# Reading the interface between a minibinder and YyaC

We begin with a helical minibinder of 89 residues, which rests its first and fourth helices and its C-terminal tail against the spore protease YyaC from Bacillota. Every structure and every change in binding we discuss comes from computation, not from measurement.

Here is the target, which may be a single domain of the protein: MQNQTYYIENKNTGADTRLGTILFDLFSSCEKNFSELVILCIGSDRITGDSLGPLVGHSLSRFSLAHTCIYGTLTRPVHALNLNETAEMLDKRHPDSLILAIDASLGSKKHLGFLTVSPTALKPGLGVRKKLTPVGDISITGIVNVSGTFDNFLLQTTRLATVVQLADSIVSGILLAHHQYFAPRFFPAVPSFQRSEERTRNFAKFAPLSAAATSLPKGRT

And here is the starting binder: SKELPKKAAKLFQQADEVAANRKKKSRKTVVKEYQSIFKKLYKLLEKYGKDEALRNKRLDELNNAIKNGEELDTIYSIVYELYLIAMEK

Computed backbone of the complex, before any changes:
């Protein structure tokens, strides 16, 4: 079982494909039985560096995604002031869901513009969010700026282009993973069996990619 | 229209079948099958007047990926990105 964080350099060709492959592997190997995906996009457009989640949610809402609910958009954001209430609502309305949490992050200079994927709850730690309860079963972040003494100021000075490029890759990766995991089938699937064997066999080409994804994809240009 | 997403989904299901059976075939055969499906999707999008600029960008990406010997998963993903043009609301 892997509990490590994957780092993906977003400027590399195929970064979105790699993200989608990692997410599919995590969905397929998840010990939790689930019947639906909840995509929880955290942030608001009040600060550029905090807009990653809402941009992802906004873009995903233009697609019809079977077995999936999306929370957090530009017009209906999920942010620090309502996150705890939202988490309580998710527990009540979506008890059989896998929660994919998405938020912006600050990081080291060498990881600026990287995507991260973790098979763990989203870790609070960006400036104004230090007291937030961890949320989600799988977390995706985009590293929108370098962390430092004045993290809230750094979020405000983040380039929108950086955020949009990260958001586009997250959207593409999620759509790919969703398609591969929830593709239409001629026969009904048993949830625990379906998450590991039949869906994996349909996309066996992506199996053991989690090991390849933790190393940079050196063979891709 | 509502017909385009249905037709595109049927075509892309063929790409999922190619991916599932790819170990039984040579790389050259699998690439040709993805190219055939891509061409059918491209013509379908053209018929419905969908996003000519983006369709042509995906075509360039496919041609470059094949020329550069990119992995089959990358070629599959380019076909998927073309299919997404049909699935957007």
């Amino acid at each position: 079982m892997q509990n490590q964080t994957y780092y993906i350099e977003n400027k590399n060709t195929g970064a979105d494909t790699r993200l989608g492959t990692i997410l599919f592997d995590l969905f397929s190997s998840c010990e939790k039985n689930f019947s639906e995906l909840v995509i929880l996009c955290i942030g608001s457009d009040r600060i550029t560096g905090d807009s990653l989640g809402p941009l992802v949610g906004h873009s995903l809402s233009r697609f019809s995604l079977a077995h999936t609910c999306i929370y957090g958009t530009l017009t209906r954001p999920v942010h620090a002031l309502n996150l705890n209430e939202t988490a309580e609502m998710l527990d009540k309305r979506h008890p059989d869901s896998l929660i994919l949490a998405i938020d912006a992050s600050l990081g080291s200079k060498k990881h600026l513009g990287f995507l991260t994927v973790s098979p763990t709850a989203l870790k609070p730690g960006l400036g104004v969010r230090k007291k937030l309860t961890p949320v989600g079963d799988i977390s995706i972040t985009g590293i929108v700026n370098v962390s430092g003494t004045f993290d809230n100021f750094l979020l405000q000075t983040t380039r929108l282009a950086t955020v949009v490029q990260l958001a586009d890759s997250i959207v593409s990766g999620i759509l790919l993973a969703h398609h591969q995991y929830f593709a239409p089938r001629f026969f009904p699937a048993v949830p625990s069996f379906q998450r590991s064997e039949e869906r994996t066999r349909n996309f066996a080409k992506f199996a053991p990619l989690s090991a390849a994804a933790t190393s940079l994809p050196k063979g891709r240009t | 229209s509502k017909e385009l997403p249905k037709k595109a989904a049927k075509l892309f299901q063929q790409a999922d079948e190619v991916a599932a059976n790819r170990k039984k075939k040579s790389r050259k055969t699998v690439v040709k099958e993805y190219q055939s499906i891509f061409k059918k999707l491209y013509k379908l999008l053209e018929k419905y007047g969908k996003d000519e600029a983006l369709r042509n960008k995906r075509l360039d990406e496919l041609n470059n990926a094949i020329k550069n010997g990119e992995e089959l998963d990358t070629i599959y993903s380019i076909v998927y990105e073309l299919y997404l043009i049909a699935m957007e609301k």

Binder helix 4 runs through the middle of the interface, with Ser77 on the target's Thr17, Tyr80 against its Leu175, Leu176 and His179, and Leu84 also on Leu175. From helix 1, Phe12 and Asp16 converge on that same histidine. The tail lies along target residues Ser61 to Ser64. We compare each variant with its parent, the best design up to that point.

## Helix 4 and the C-terminal tail

Our first substitution, p.Tyr76Phe, is predicted to destabilize the complex severely. In the parent, this helix 4 tyrosine leans on target Phe206. Phenylalanine keeps the ring and gives up only the hydroxyl, yet the variant has no reliable placement on the target. Since the hydroxyl has no evident partner there, the contacts leave the loss unexplained.

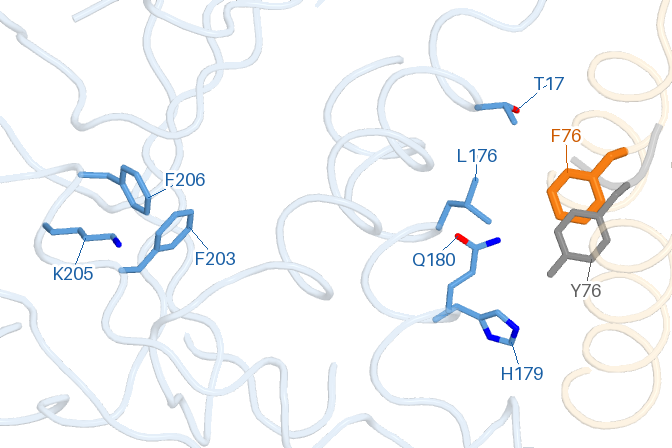
The p.Tyr76Phe site, with the old side chain in gray, the new one in orange, and target residues including Leu176 and Phe206 in blue. Throughout, dashed lines are the polar contacts of just the one model drawn; the discussion ignores those that don't recur across predictions.

One turn along, p.Tyr80Gln ranks lower than the parent. Tyr80 lies against target Leu175, Leu176 and His179 and hydrogen bonds to the backbone of the leucines. We cannot say where the glutamine sits, but a slim, flexible amide probably covers this largely nonpolar patch less well than a ring does.

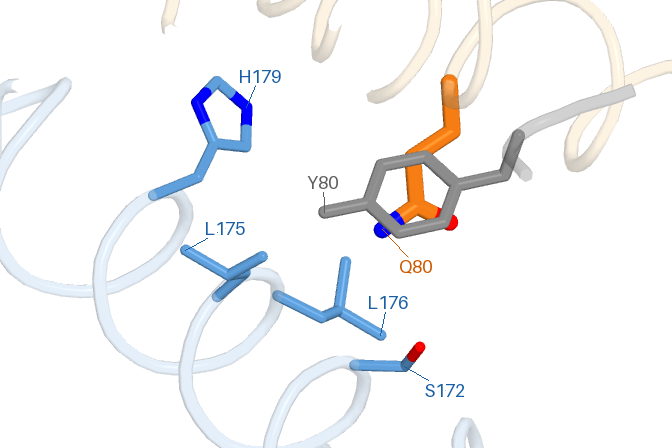
A close view of p.Tyr80Gln with target Ser172, Leu175, Leu176 and His179.

At the tip of the tail, p.Lys89Leu makes predicted affinity fall sharply. The lysine residue hydrogen bonds to the backbone of target Ser61 and Arg62 and stretches along Arg62, Phe63 and Ser64. The variant's position is uncertain; perhaps a branched, nonpolar side chain fits poorly along this partly polar edge.

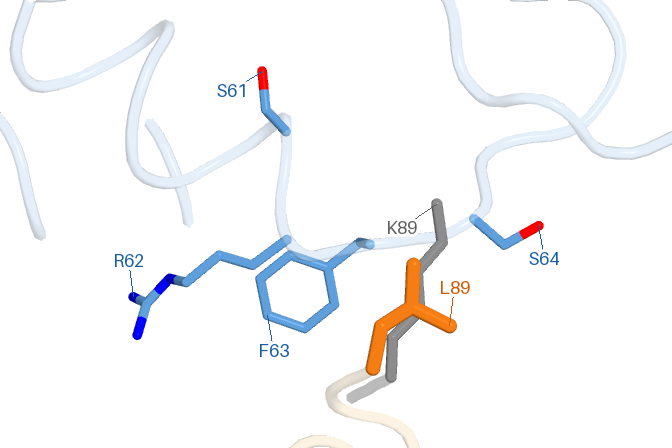
Target residues Ser61 to Ser64 beside p.Lys89Leu.

Next door, p.Glu88Asp is expected to be a much weaker binder. Glu88 forms a salt bridge with target Arg62 and presses against both that residue and Phe63, whereas the variant finds no convincing fit. Aspartate has the same charge but is a methylene shorter, which suggests that reach matters here.

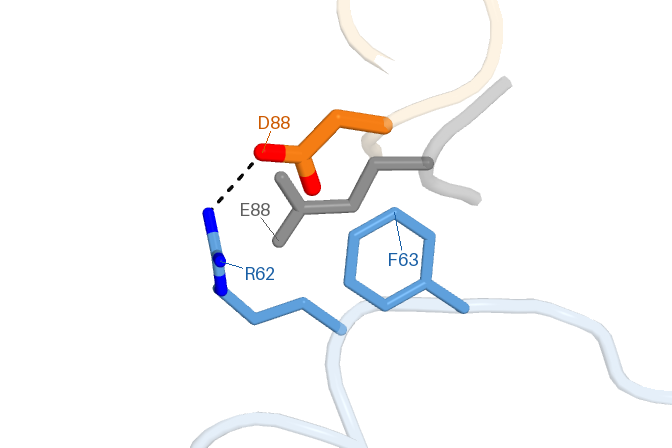
The p.Glu88Asp substitution with target Arg62 and Phe63.

Near the start of helix 4, p.Asp73Glu is predicted to be deleterious. The parent's aspartate rests on target Lys205 and Phe206. A longer acid may be harder to accommodate there, though the modelled complex is too uncertain to tell us.

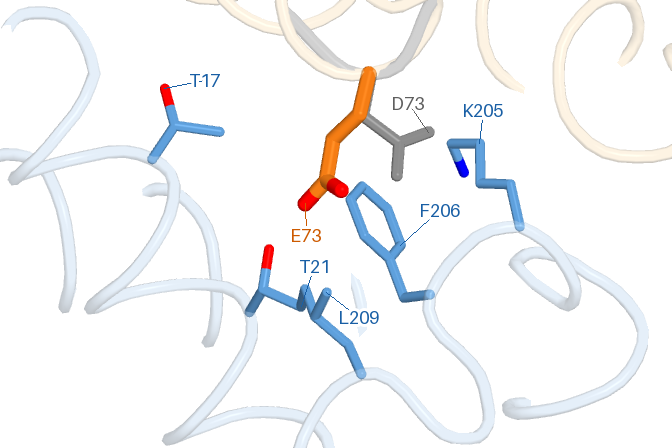
The p.Asp73Glu variant laid onto the parent's pose, with target Thr17, Lys205 and Phe206.

With p.Ser77Asn, the design ranks far lower. Ser77 sits against target Thr17 and hydrogen bonds to it. Asparagine can form hydrogen bonds too, but it yields no dependable bound arrangement, so we may infer that this spot favors a smaller polar group.

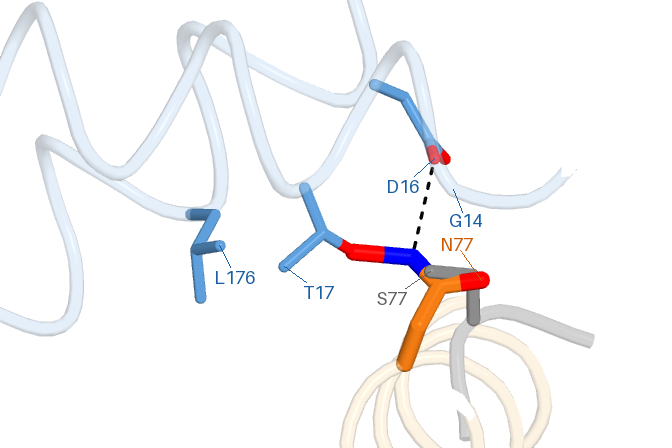
Target Gly14, Asp16, Thr17 and Leu176 around p.Ser77Asn.

## Helix 1 and the tail

On helix 1, p.Ala20Ser is predicted to be neutral. Ala20 has no consistent partner on the target, and although the binder shifts, the serine only grazes target Arg185. So faint a contact apparently adds little, and the alanine stays.

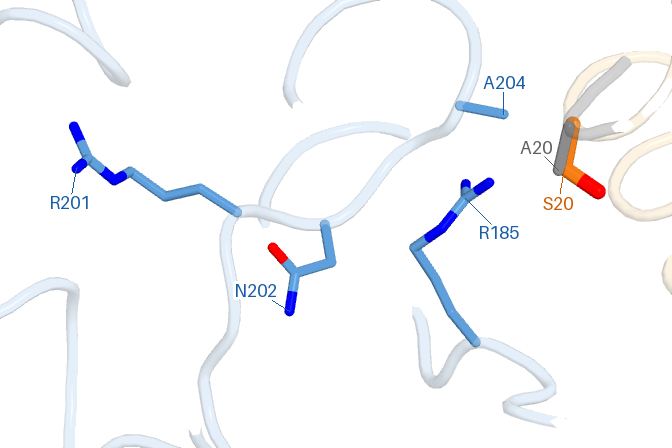
The p.Ala20Ser site with target Arg185, Arg201, Asn202 and Ala204.

Back in the tail, p.Glu88Pro is predicted to be strongly deleterious. Proline cannot make the glutamate's salt bridge to target Arg62, and it restricts the backbone just before binder Lys89. Either effect could contribute, and without a trustworthy structure we cannot separate them.

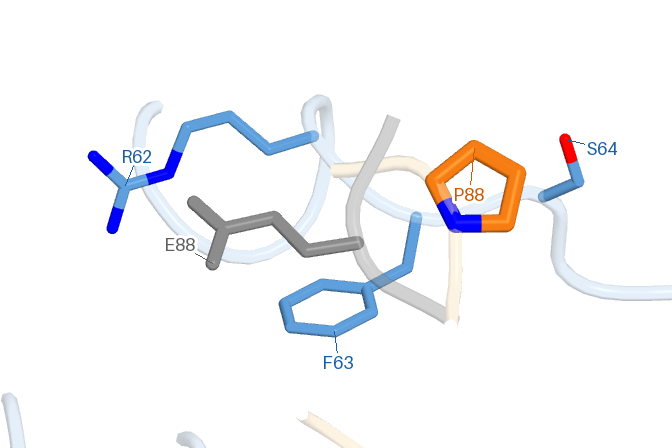
The p.Glu88Pro variant superimposed on the parent's pose, beside target Arg62, Phe63 and Ser64.

Now take p.Asp16Leu in helix 1, for which predicted affinity falls steeply. Binder Asp16 both touches target His179 and hydrogen bonds to it. Leucine branches in a similar way but has no polar atoms on its side chain. The missing bond is a plausible cause, although the variant's contacts are unresolved.

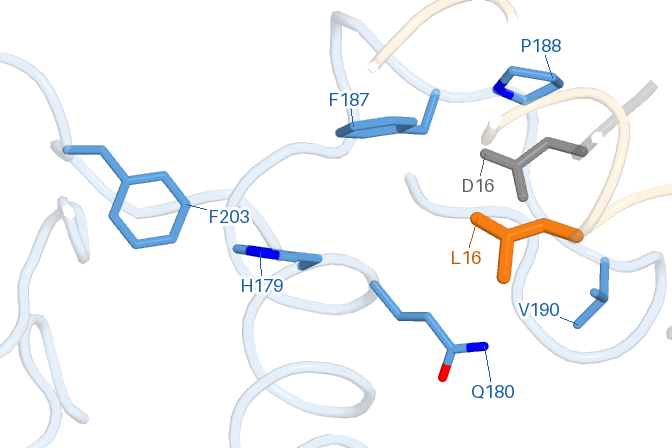
A close view of p.Asp16Leu, with target residues including His179, Gln180 and Phe187.

At the same position, p.Asp16Thr also ranks far lower, again without a well-defined complex. Threonine offers a hydroxyl, so polarity alone seems insufficient. Together, these variants suggest that target His179 prefers the charge or geometry of a carboxylate. Our parent is still the starting design.

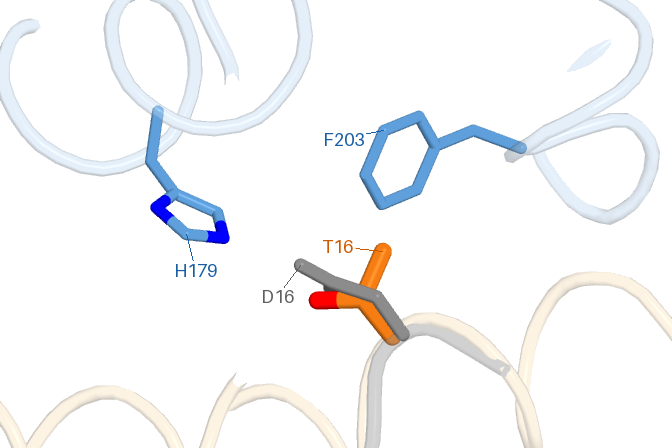
The p.Asp16Thr variant placed on the parent's pose, with target His179 and Phe203.

## Around target Thr17 and Phe187

In helix 4, p.Thr74Val is predicted to stabilize the complex greatly. The threonine makes no persistent contact, while valine settles against target Thr17. The side chains are nearly the same shape, with a methyl in place of a hydroxyl, and the nonpolar one is probably easier to bury.

The binder also shifts, bringing its Gln13 against target Phe186 and its Asp16 against Phe186 and Phe187. Some of the benefit may therefore arise on helix 1, away from the substitution. This variant becomes the parent.

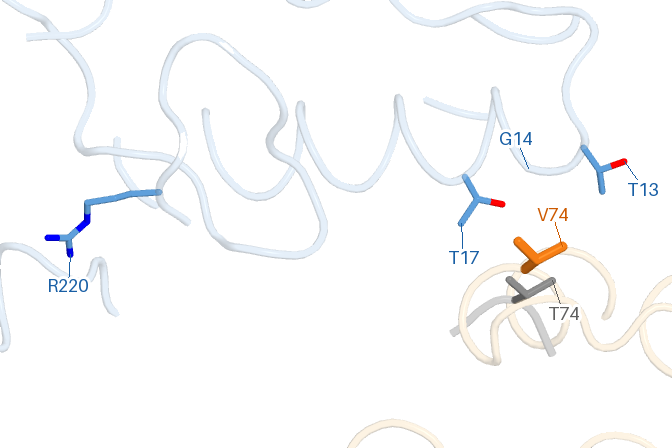
The p.Thr74Val substitution with target Thr13, Gly14, Thr17 and Arg220.

When we add p.Ala19Phe, predicted affinity rises. In the parent, Ala19 on helix 1 already touches target Phe187, and phenylalanine keeps that partner. A ring presumably offers this aromatic loop residue more surface than a methyl can, enough to outweigh binder Tyr76 losing its own contact with Phe187. We carry Phe19 forward with Val74.

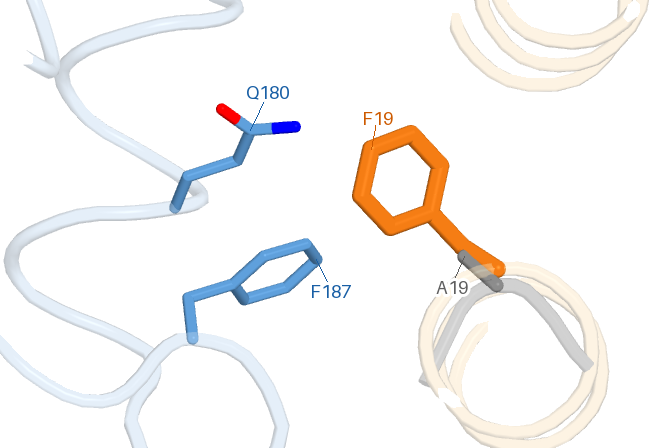
Target Gln180 and Phe187 next to p.Ala19Phe.

The charge reversal p.Glu81Lys is expected to give a stronger binder. Glu81, on helix 4, hydrogen bonds to target Ser172 but lies close to another negative charge, the target's Asp16. Lysine forms a salt bridge with that aspartate. The bond to Ser172 goes, as does a contact between binder Ala20 and target Phe186, but replacing repulsion with attraction appears to be worth more. Lys81 joins the parent.

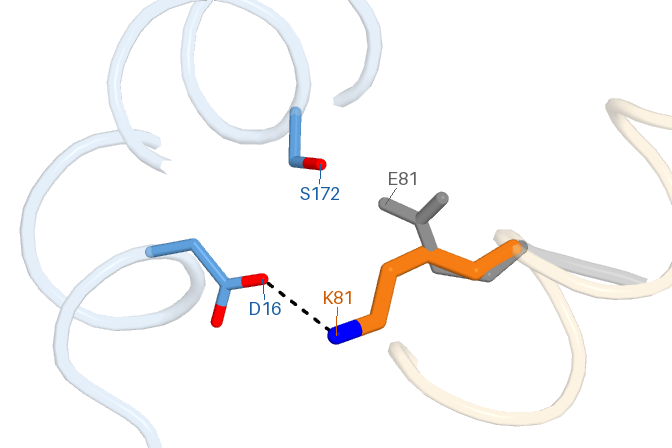
The p.Glu81Lys site with target Asp16 and Ser172.

## The target's aromatic loop and the rim

On helix 1, p.Glu17Ile leaves predicted affinity about where it was. Glutamate and isoleucine both lie against target Phe186. The glutamate's methylenes may already supply what this contact can use, and the parent keeps Glu17.

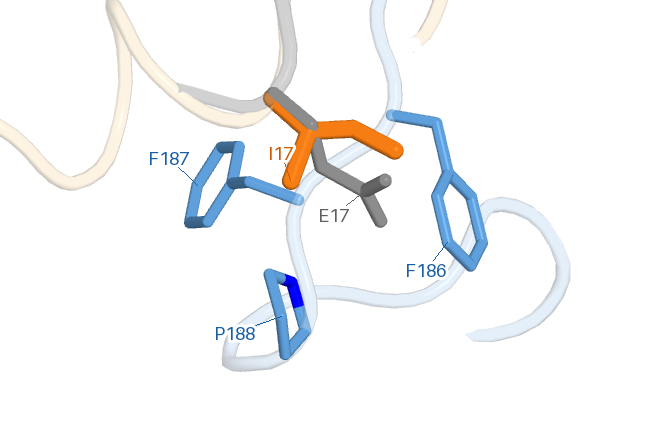
The p.Glu17Ile site with the parent laid onto the variant's pose, showing target Phe186, Phe187 and Pro188.

Returning to helix 4, p.Tyr76Trp ranks about level with the parent. Here Tyr76 rests on target Leu176, while tryptophan extends to His179, Gln180 and Phe187 as well. Elsewhere, binder Ala20, Asp73 and Ser77 pick up contacts with target Phe186, Thr17 and Leu176, respectively.

Notice that the broader footprint brings no predicted gain, for reasons the contacts do not reveal. Tyrosine and tryptophan each have a polar group that phenylalanine lacks, which may matter, but we saw phenylalanine in a different parent. Tyr76 is retained.

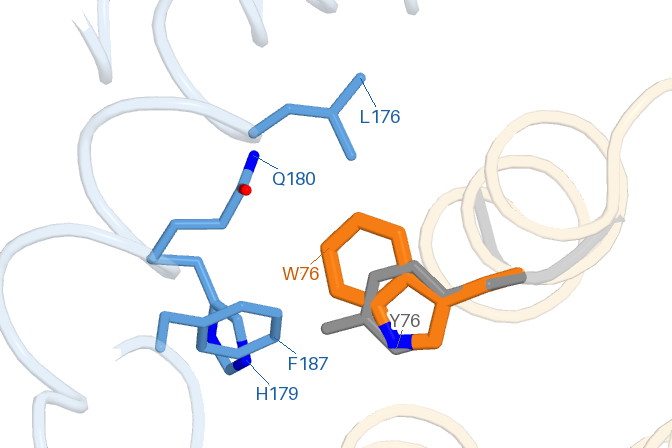
The parent overlaid on the pose of p.Tyr76Trp, with target Leu176, His179, Gln180 and Phe187.

The substitution p.Asn21Tyr is predicted to be neutral. At this helix 1 position, neither asparagine nor tyrosine keeps in contact with the target, so the ring seems to have nothing to work with. The parent is unchanged.

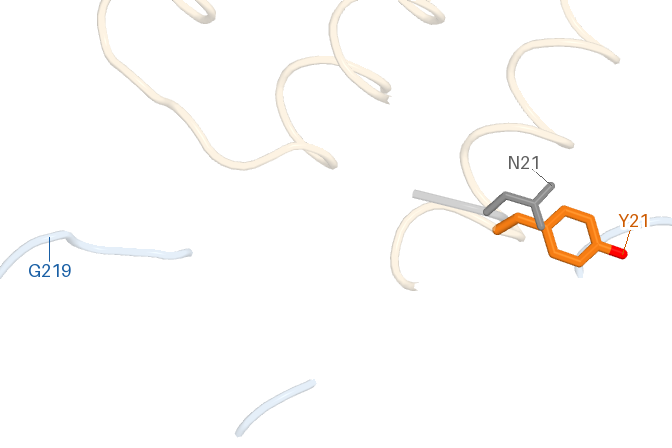
A close view of p.Asn21Tyr with target Gly219.

For p.Asn21Val, the ranking is likewise about the same. Valine engages the target no more than asparagine does, consistent with a position outside the interface, and it is not carried forward.

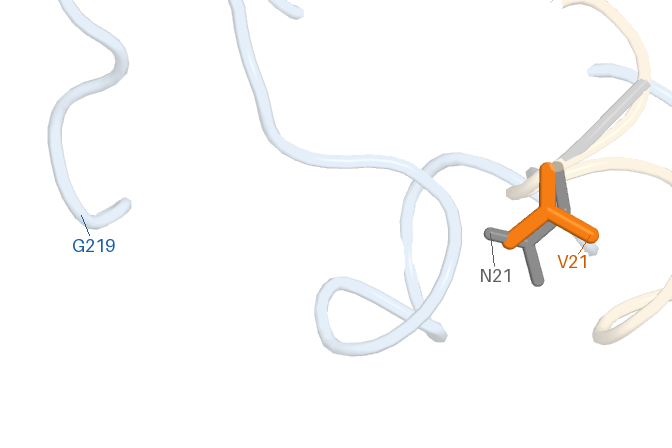
Target Gly219 and the p.Asn21Val substitution.

## What YyaC asks of a binder

The best design in the series combines p.Ala19Phe, p.Thr74Val and p.Glu81Lys. It ranks far higher than the start, and its interface is predicted with confidence.

Its sequence is: SKELPKKAAKLFQQADEVFANRKKKSRKTVVKEYQSIFKKLYKLLEKYGKDEALRNKRLDELNNAIKNGEELDVIYSIVYKLYLIAMEK

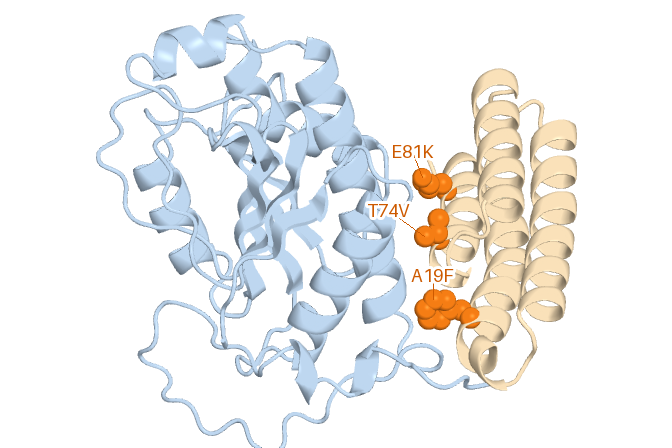
The whole final complex, with the target in pale blue, the binder in pale orange and the side chains that differ from the start as orange spheres.

At the center, the predictions favor a binder helix that lays Tyr80 across target Leu175, Leu176 and His179, flanked by Leu84 and by tyrosine or tryptophan at 76. Facing target Thr17, they favor a small polar serine at 77 and a compact nonpolar valine at 74, with a positive charge at 81 opposite the target's Asp16.

On helix 1, they favor aspartate at binder position 16 for target His179 and an aromatic ring at 19 for target Phe187. In the tail, Glu88 appears to need its full length to pair with target Arg62, while Lys89 follows the neighboring backbone.

The predictions argue against an acid at binder position 81, a longer acid at 73, phenylalanine at 76, asparagine at 77, and giving up the ring at 80, the carboxylate at 16 or the long charged side chains of the tail. The substitutions tried at 17, 20 and 21 make little difference. What this target seems to reward is a match of shape and charge at each patch, more than added contact alone.